# A minibinder against a Micromonospora MmcQ/YjbR family protein

The starting design was a helical minibinder of 69 residues, modelled against an MmcQ/YjbR family DNA-binding protein from Micromonospora.

Target sequence: MISIRSTIADPTPATPGHPDRAGPMAGVNLAYRREVASWDDVRRIALGLPETSERPSYDGVAAWRVKDKPFVWERPLRGKELQDLGPAAPEGPILGVRVADLGVKEALLADEPDRFFTTPHFDGYPSVLVRLDRVDVAELTELIVEAWYARAPKRLAAAYQPQTAPPEAER

Starting binder sequence: MVRYDDLSPEAKEEAKKFAYKQLGPELAKWFISKGGNFELLLQKVMGAPTDTSVAVLFVRRKLRELAKR

The two are predicted to dock like this:
Amino acid sequence: MISIRSTIADPTPATPGHPDRAGPMAGVNLAYRREVASWDDVRRIALGLPETSERPSYDGVAAWRVKDKPFVWERPLRGKELQDLGPAAPEGPILGVRVADLGVKEALLADEPDRFFTTPHFDGYPSVLVRLDRVDVAELTELIVEAWYARAPKRLAAAYQPQTAPPEAER
Amino acid sequence: MVRYDDLSPEAKEEAKKFAYKQLGPELAKWFISKGGNFELLLQKVMGAPTDTSVAVLFVRRKLRELAKR
Repeated sequence: MISIRSTIADPTPATPGHPDRAGPMAGVNLAYRREVASWDDVRRIALGLPETSERPSYDGVAAWRVKDKPFVWERPLRGKELQDLGPAAPEGPILGVRVADLGVKEALLADEPDRFFTTPHFDGYPSVLVRLDRVDVAELTELIVEAWYARAPKRLAAAYQPQTAPPEAER
Repeated sequence: MVRYDDLSPEAKEEAKKFAYKQLGPELAKWFISKGGNFELLLQKVMGAPTDTSVAVLFVRRKLRELAKR
């Protein structure tokens, strides 16, 4: 299905990446058949939605905003959270996402706890933390679009016309 | 994003039954008529109660699960 494209551009081939650039055994594309989401994917997807921008939070971490309100953001664990979780602290890149409401948050946390989690800092807030290296690009897209709908002004969201832009995917 | 129209025939039948159960007949029929496009579904149910938002999440997860078969 989706494989990790090599990060190395090769001007000769038209489509299949050269997935082996990381080294012979590390370049086995089977380990990356479904592309693990990256911060470049977050940026591309978030900025493809209407009225969005990238502007860091006060503490310098990446944040993506719709009409200047954050809907997805980079959220490394903080000192107290690391202390409280100890060796159980999730490793790897962590994405914060706005969700529609607390019920959706609870459903995500209950059903897929290996990919979604929270901390006491977020108690009562309709946001979840996502282990970015545990989701593929298709699931990341769903999360980011839902976060955008959750944060966008209602007038903007109602006017958005998915599939009314010239659909390059159709051809 | 996973779309209903991209599912195998067997997965479509199961997805349709699940969507009807979760969203109710009217919304499910509409959703399927739009090819199972979740961006349109999210737009249609903006501001809906939690039960509807959770139902949309469950349908999205189910279709993703079925697409892996």

The binder's helix 3 lay against target Tyr149 and the stretch from Ala157 to Pro162. Helix 4 ran from target Asp101 across a hydrophobic patch (Val104, Ala107, Leu108) and presented arginines to an acidic surface (Asp111, Glu112, Glu139, Glu142, Glu146). However plausible, the structures and binding effects described here were computed, never measured. Each candidate was made from the running best, initially the starting design, and compared with it.

## The hydrophobic contacts and their surroundings

Val54Tyr and Lys68Leu, made together in helix 4, were predicted to be strongly deleterious. Val54 had rested on target Val104, and Lys68 had sat near the like charge of target Arg115. The candidate could not be placed reliably. Tyrosine may have been too bulky, but neither replacement was tested alone.

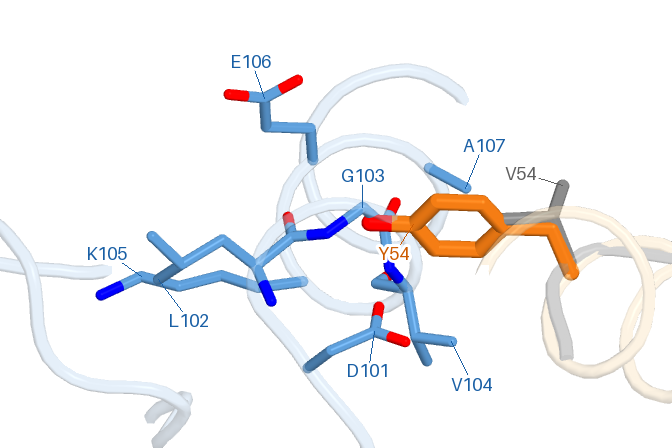
Val54Tyr is laid onto the earlier pose near target Gly103, Val104 and Ala107, with the old side chain gray, the new one orange and target residues blue. In every panel, a dashed line is a polar contact in that particular model; the description keeps to bonds found in a majority of the models.

Leu42Asn, in helix 3, came out behind in the prediction. Leucine had packed against target Glu146 and Tyr149. Asparagine still touched Tyr149 and hydrogen-bonded to Glu146, but binder Glu39, Leu40 and Gln43 all lost contacts, suggesting that the small polar side chain seated the helix less well.

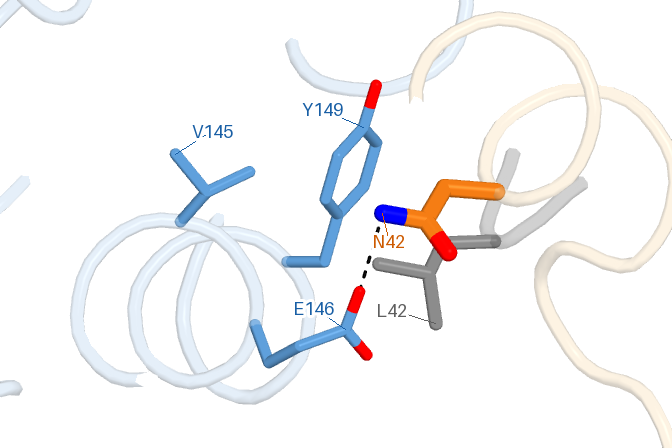
Leu42Asn is shown with target Val145, Glu146 and Tyr149.

The loop replacements Met1Ile and Asn37Asp were together computed to be highly unfavorable. Met1 had lain on target Thr141, Glu142 and Val145, while Asn37 only grazed target Gln163. No dependable binding mode remained. Either a branched side chain or added negative charge against an acidic target could have been responsible.

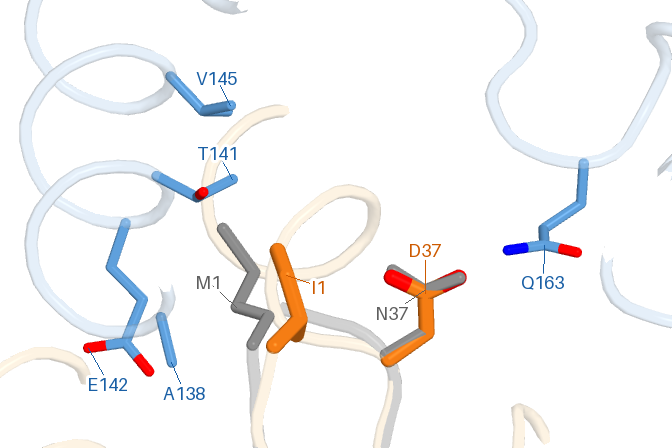
Met1Ile and Asn37Asp are overlaid on the earlier pose with target Thr141, Glu142, Val145 and Gln163.

Leu57Tyr, in helix 4, was predicted to be beneficial and became the running best. Leucine had touched target Ala107 and Leu108. Tyrosine packed against Leu108 and Asp111 and hydrogen-bonded to Asp111 and Glu112, while the pose shifted and binder Phe58 left Ala107. A ring tipped with a hydroxyl seemed to suit this border between hydrophobic and acidic surfaces.

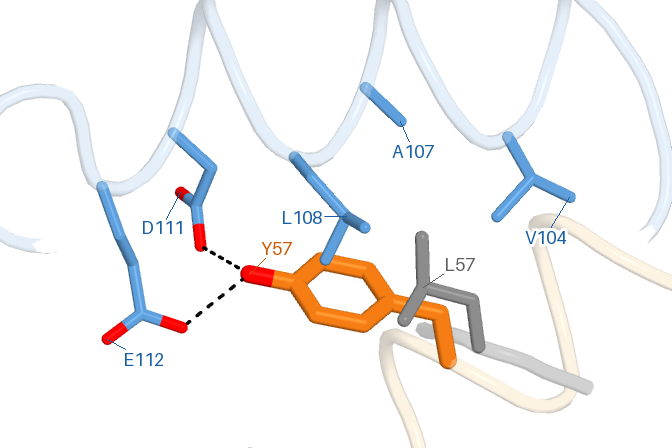
Leu57Tyr is shown among target Ala107, Leu108, Asp111 and Glu112.

## Helix 4 and the acidic surface

Thr50Ser with Phe58Arg came out ahead in the prediction, and both were carried forward. Serine kept threonine's hydrogen bond to target Asp101 but not its packing on Asp101 and Gly103. Arg58 formed a salt bridge with target Asp111, which phenylalanine had hardly reached, and binder Tyr57 gave up its hydrogen bond to that residue. The new charge pair was a plausible source of the gain, though it was not isolated.

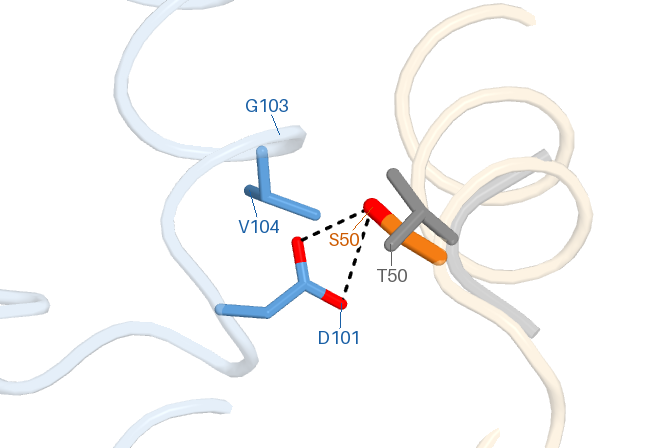
Thr50Ser is shown beside target Asp101, Gly103 and Val104.

Arg60Lys was predicted to be neutral and was not kept. Arginine had formed salt bridges with target Glu142 and Glu146; lysine lay against both but paired only with Glu146. Binder Glu39 and Arg61 gained polar contacts elsewhere. Either positive side chain apparently served.

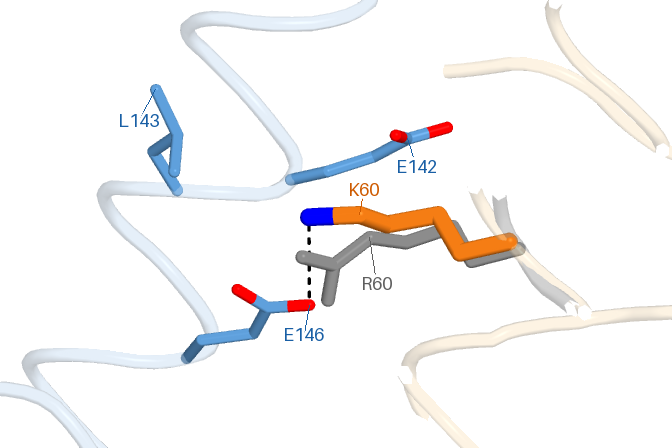
Arg60Lys is shown with target Glu142, Leu143 and Glu146.

The Tyr57Arg candidate fell far behind in the prediction. Tyrosine had by then been covering target Ala107 and Leu108 while hydrogen-bonding to Glu112, and with arginine no credible pose emerged. Despite the nearby acids, a positive charge seemed a poor substitute for that packing.

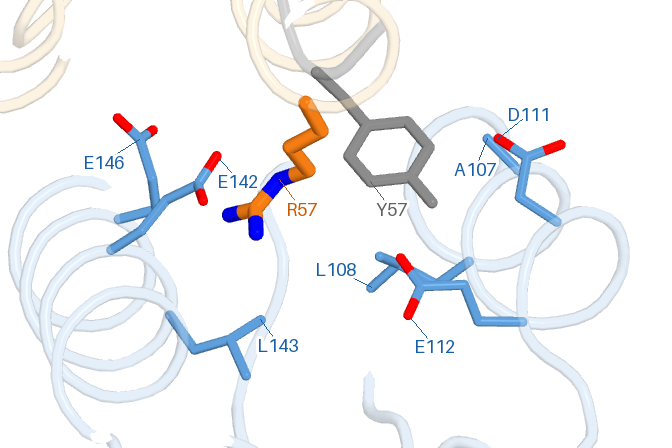
Tyr57Arg is shown with target Ala107, Leu108, Asp111 and Glu112.

## Around target Tyr149 and Asp101

Leu42Arg in helix 3, combined with Arg61Asn in helix 4, was computed to be very unfavorable. Arg42 stayed on target Tyr149 and formed a salt bridge with Glu146, but binder Glu39 and Leu40 lost contacts. Asn61 offered only a hydrogen bond to target Glu112, where arginine had packed on Asp111 and Glu112 and paired with Asp111. The cost could have arisen at either site.

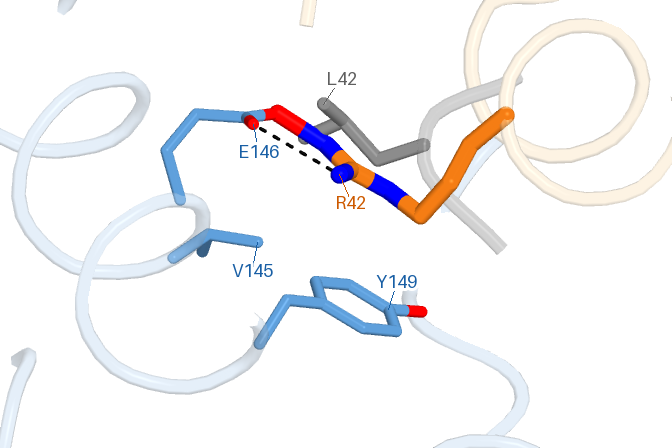
Leu42Arg is shown against target Val145, Glu146 and Tyr149.

Leu42Tyr was computed to be favorable and joined the running best. Like leucine, tyrosine packed on target Glu146 and Tyr149. Binder Glu39 now lay against Tyr149 and traded a backbone hydrogen bond to it for a side-chain one, Met46 moved from Tyr149 to target Lys154, and Gln43 lost its bond to target Ala158. The broad ring may have fitted this surface better, although its own partners were unchanged.

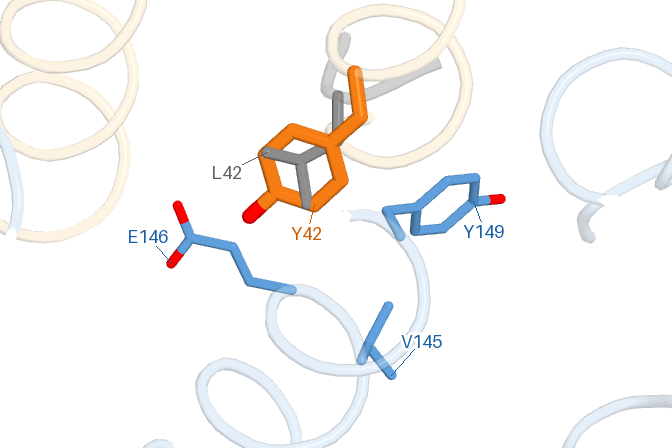
Leu42Tyr is shown against target Val145, Glu146 and Tyr149.

Ser50Gly, early in helix 4, was predicted to be deleterious. Serine's hydrogen bond to target Asp101 disappeared, and glycine scarcely reached that residue. The missing hydroxyl was the likely cause, perhaps along with glycine's tendency to loosen helices.

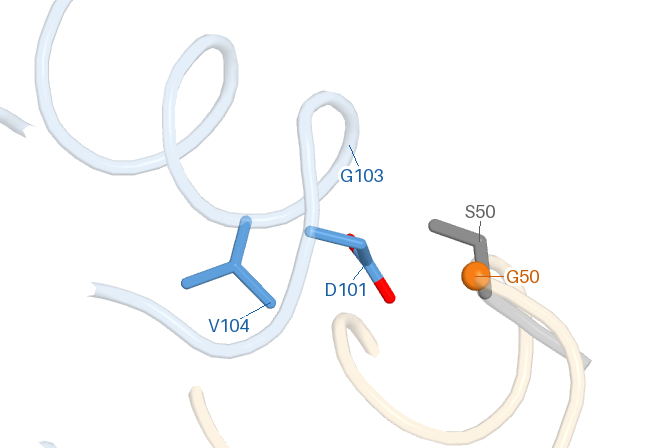
Ser50Gly is shown beside target Asp101, Gly103 and Val104.

## The contact helices and their flanks

Glu26Asp in helix 2 and Glu65Lys in helix 4 together came out far behind in the prediction. Neither original residue had touched the target consistently, yet the candidate had no reliable placement. The contacts did not explain this result.

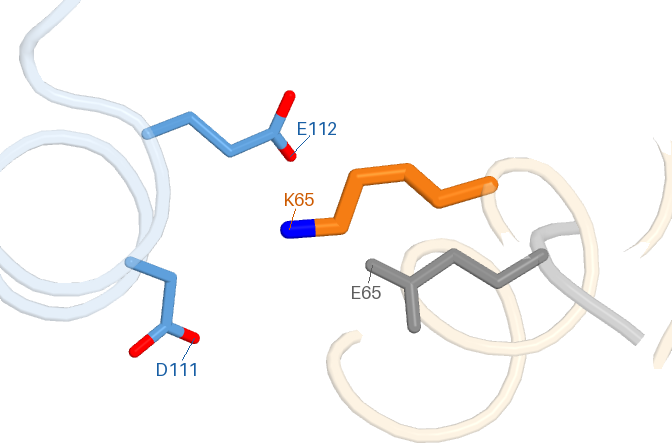
Glu65Lys is shown with target Asp111 and Glu112.

Pairing Leu40Ala with Tyr57Phe was predicted to be strongly deleterious. Alanine lost leucine's contact between helix 3 and target Pro162. Phenylalanine covered target Val104, Ala107 and Leu108 but lacked the hydroxyl that had bonded to Glu112. Binder Glu39 also lost its hydrogen bond to target Tyr149. Both replacements removed an interaction, so their shares could not be separated.

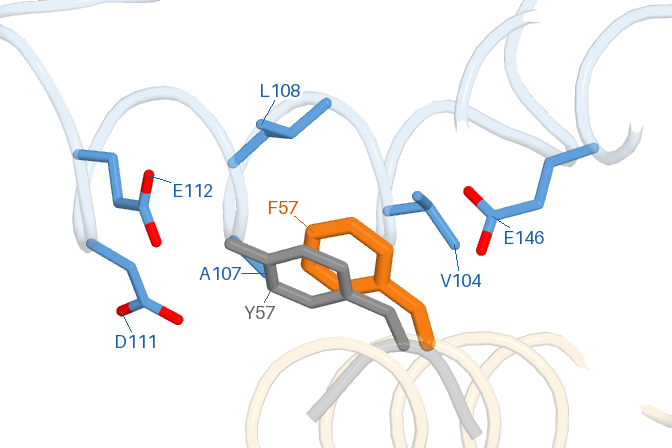
Tyr57Phe is shown among target Val104, Ala107, Leu108 and Glu112.

A candidate carrying Glu39Asp and Arg58Gly was computed to be highly unfavorable. In helix 3, the shorter aspartate still touched target Pro162, but it no longer packed on Val145 or Tyr149 and bonded to Tyr149 only through the backbone. Glycine removed the salt bridge to target Asp111 and may have weakened helix 4. Either loss could have mattered.

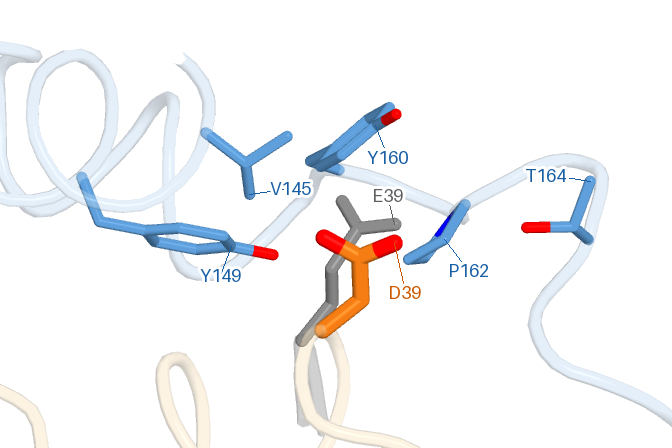
Glu39Asp is shown with target Val145, Tyr149 and Pro162.

Asn37Tyr with Gln43Leu finished far behind in the prediction. Loop position 37 lost its faint contact with target Gln163. Gln43, in helix 3, had packed on target Tyr149 and Pro162 and hydrogen-bonded to the backbone of Ala157 and Tyr160, whereas leucine made no lasting contact. The binder shifted, bringing its Leu41 and Lys44 onto the target. This suggested, without isolating it, that the glutamine amide held helix 3 in register.

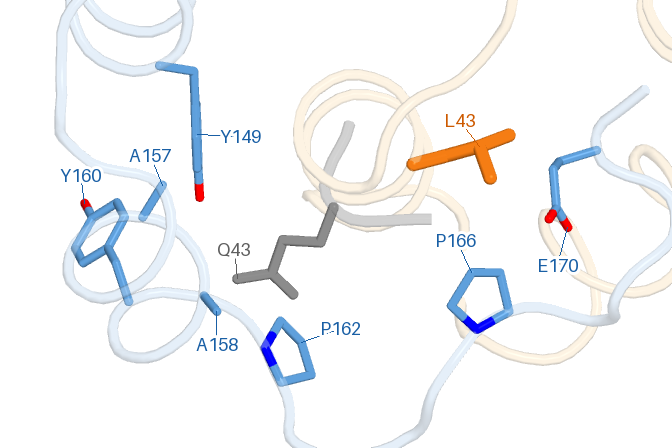
Gln43Leu is shown with target Tyr149, Ala157, Tyr160 and Pro162.

## Basic side chains in and around the interface

Arg60Glu was predicted to be severely deleterious. The helix 4 arginine had paired with target Glu142 and Glu146, and after the charge reversal no convincing complex was found. Repulsion from those glutamates was the natural inference, consistent with the tolerance for lysine.

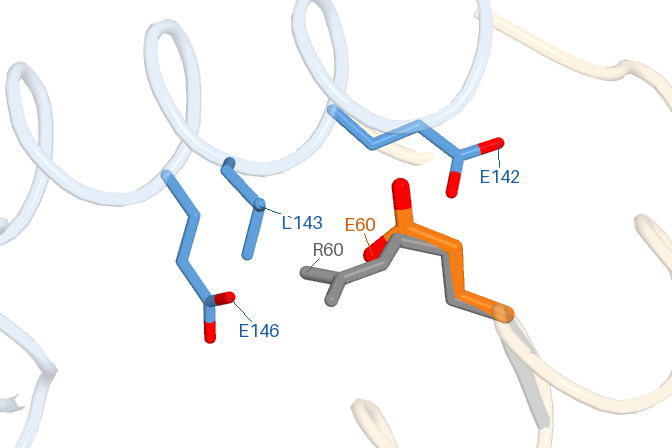
Arg60Glu is overlaid on the earlier pose with target Glu142, Leu143 and Glu146.

Together, Arg3His and Arg60Tyr were computed to be very unfavorable. Loop residue Arg3 had only brushed target Thr164, Ala165 and Pro166, while tyrosine could not reproduce the salt bridges of Arg60. The binder's placement became uncertain. Losing the charge at position 60 would fit the earlier results, though Arg3His may have contributed.

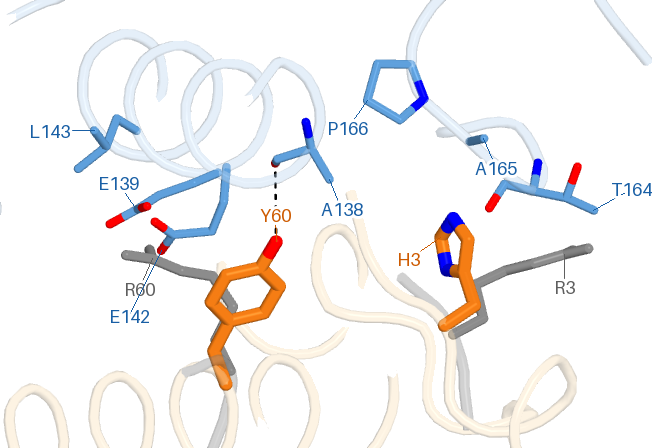
Arg60Tyr and Arg3His are shown with target Glu139, Glu142 and Thr164 to Pro166.

Lys68Ala came out level in the prediction and was not adopted. At the end of helix 4, lysine had formed a salt bridge with target Asp136 in the running best, and alanine made no persistent contact. That peripheral pair apparently added little.

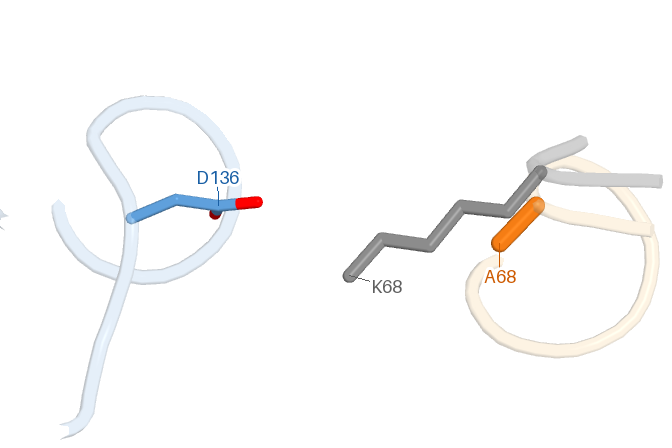
Lys68Ala is shown with target Asp136.

Lys21Glu, in helix 1, was predicted to be neutral, leaving the running best unchanged. Neither side chain engaged the target, which probably explained why reversing the charge was tolerated.

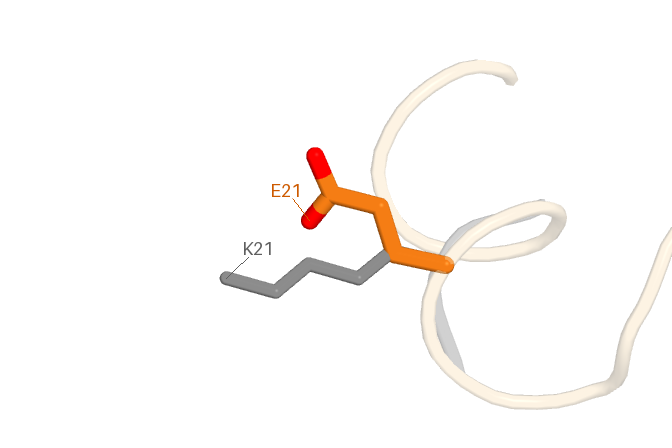
Lys21Glu is shown with no target residue near enough to draw.

Arg64Lys, in helix 4, was computed to be strongly unfavorable. Lysine kept the salt bridges to target Glu139 and Glu142 and remained near Arg115, but lost arginine's packing on both glutamates. Binder Arg61 also came off target Glu112, and Lys68 off target Asp136. Charge alone seemed insufficient here, with arginine's reach and flat guanidinium group probably mattering too.

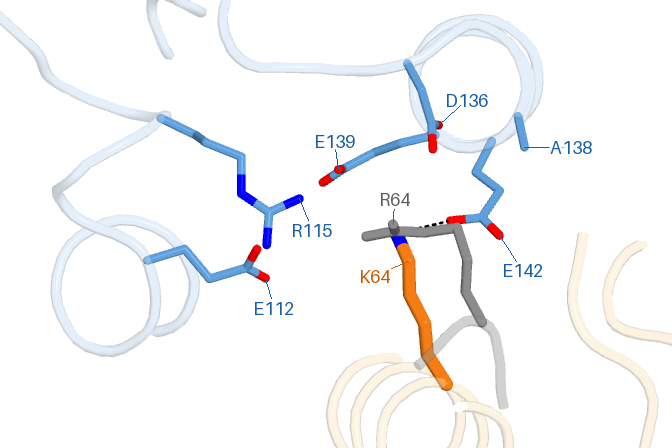
Arg64Lys is shown among target Arg115, Asp136, Glu139 and Glu142.

## The interface as a whole

The best design carried Leu42Tyr, Thr50Ser, Leu57Tyr and Phe58Arg. It came out far ahead of the start in the prediction, with a confidently modelled interface.

Best binder sequence: MVRYDDLSPEAKEEAKKFAYKQLGPELAKWFISKGGNFELLYQKVMGAPSDTSVAVYRVRRKLRELAKR

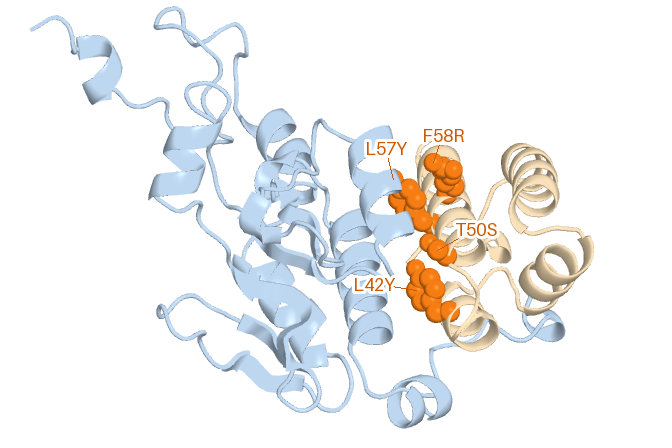
The whole complex is shown with the target pale blue, the binder pale orange and the side chains that differ from the start as orange spheres.

On helix 4, the predictions favored positive side chains facing the target's acids: arginine specifically at 64, and arginine or lysine at 60. They also favored a small hydroxyl side chain at 50 for target Asp101, and tyrosine at 57 to span target Ala107, Leu108 and Glu112. On helix 3, they preferred tyrosine at 42 against target Glu146 and Tyr149. Support was less direct for binder Arg58 and Arg61 at target Asp111, the hydrogen bonds of Glu39 and Gln43, and the hydrophobic contacts of Met1, Leu40 and Val54, because these positions changed only in pairs.

The predictions argued against an acid at 60, lysine at 64, arginine at 57, glycine at 50 and asparagine at 42. Positions 21 and 68 tolerated the replacements made there alone, but Glu26Asp with Glu65Lys showed that a lack of target contact did not guarantee freedom to change.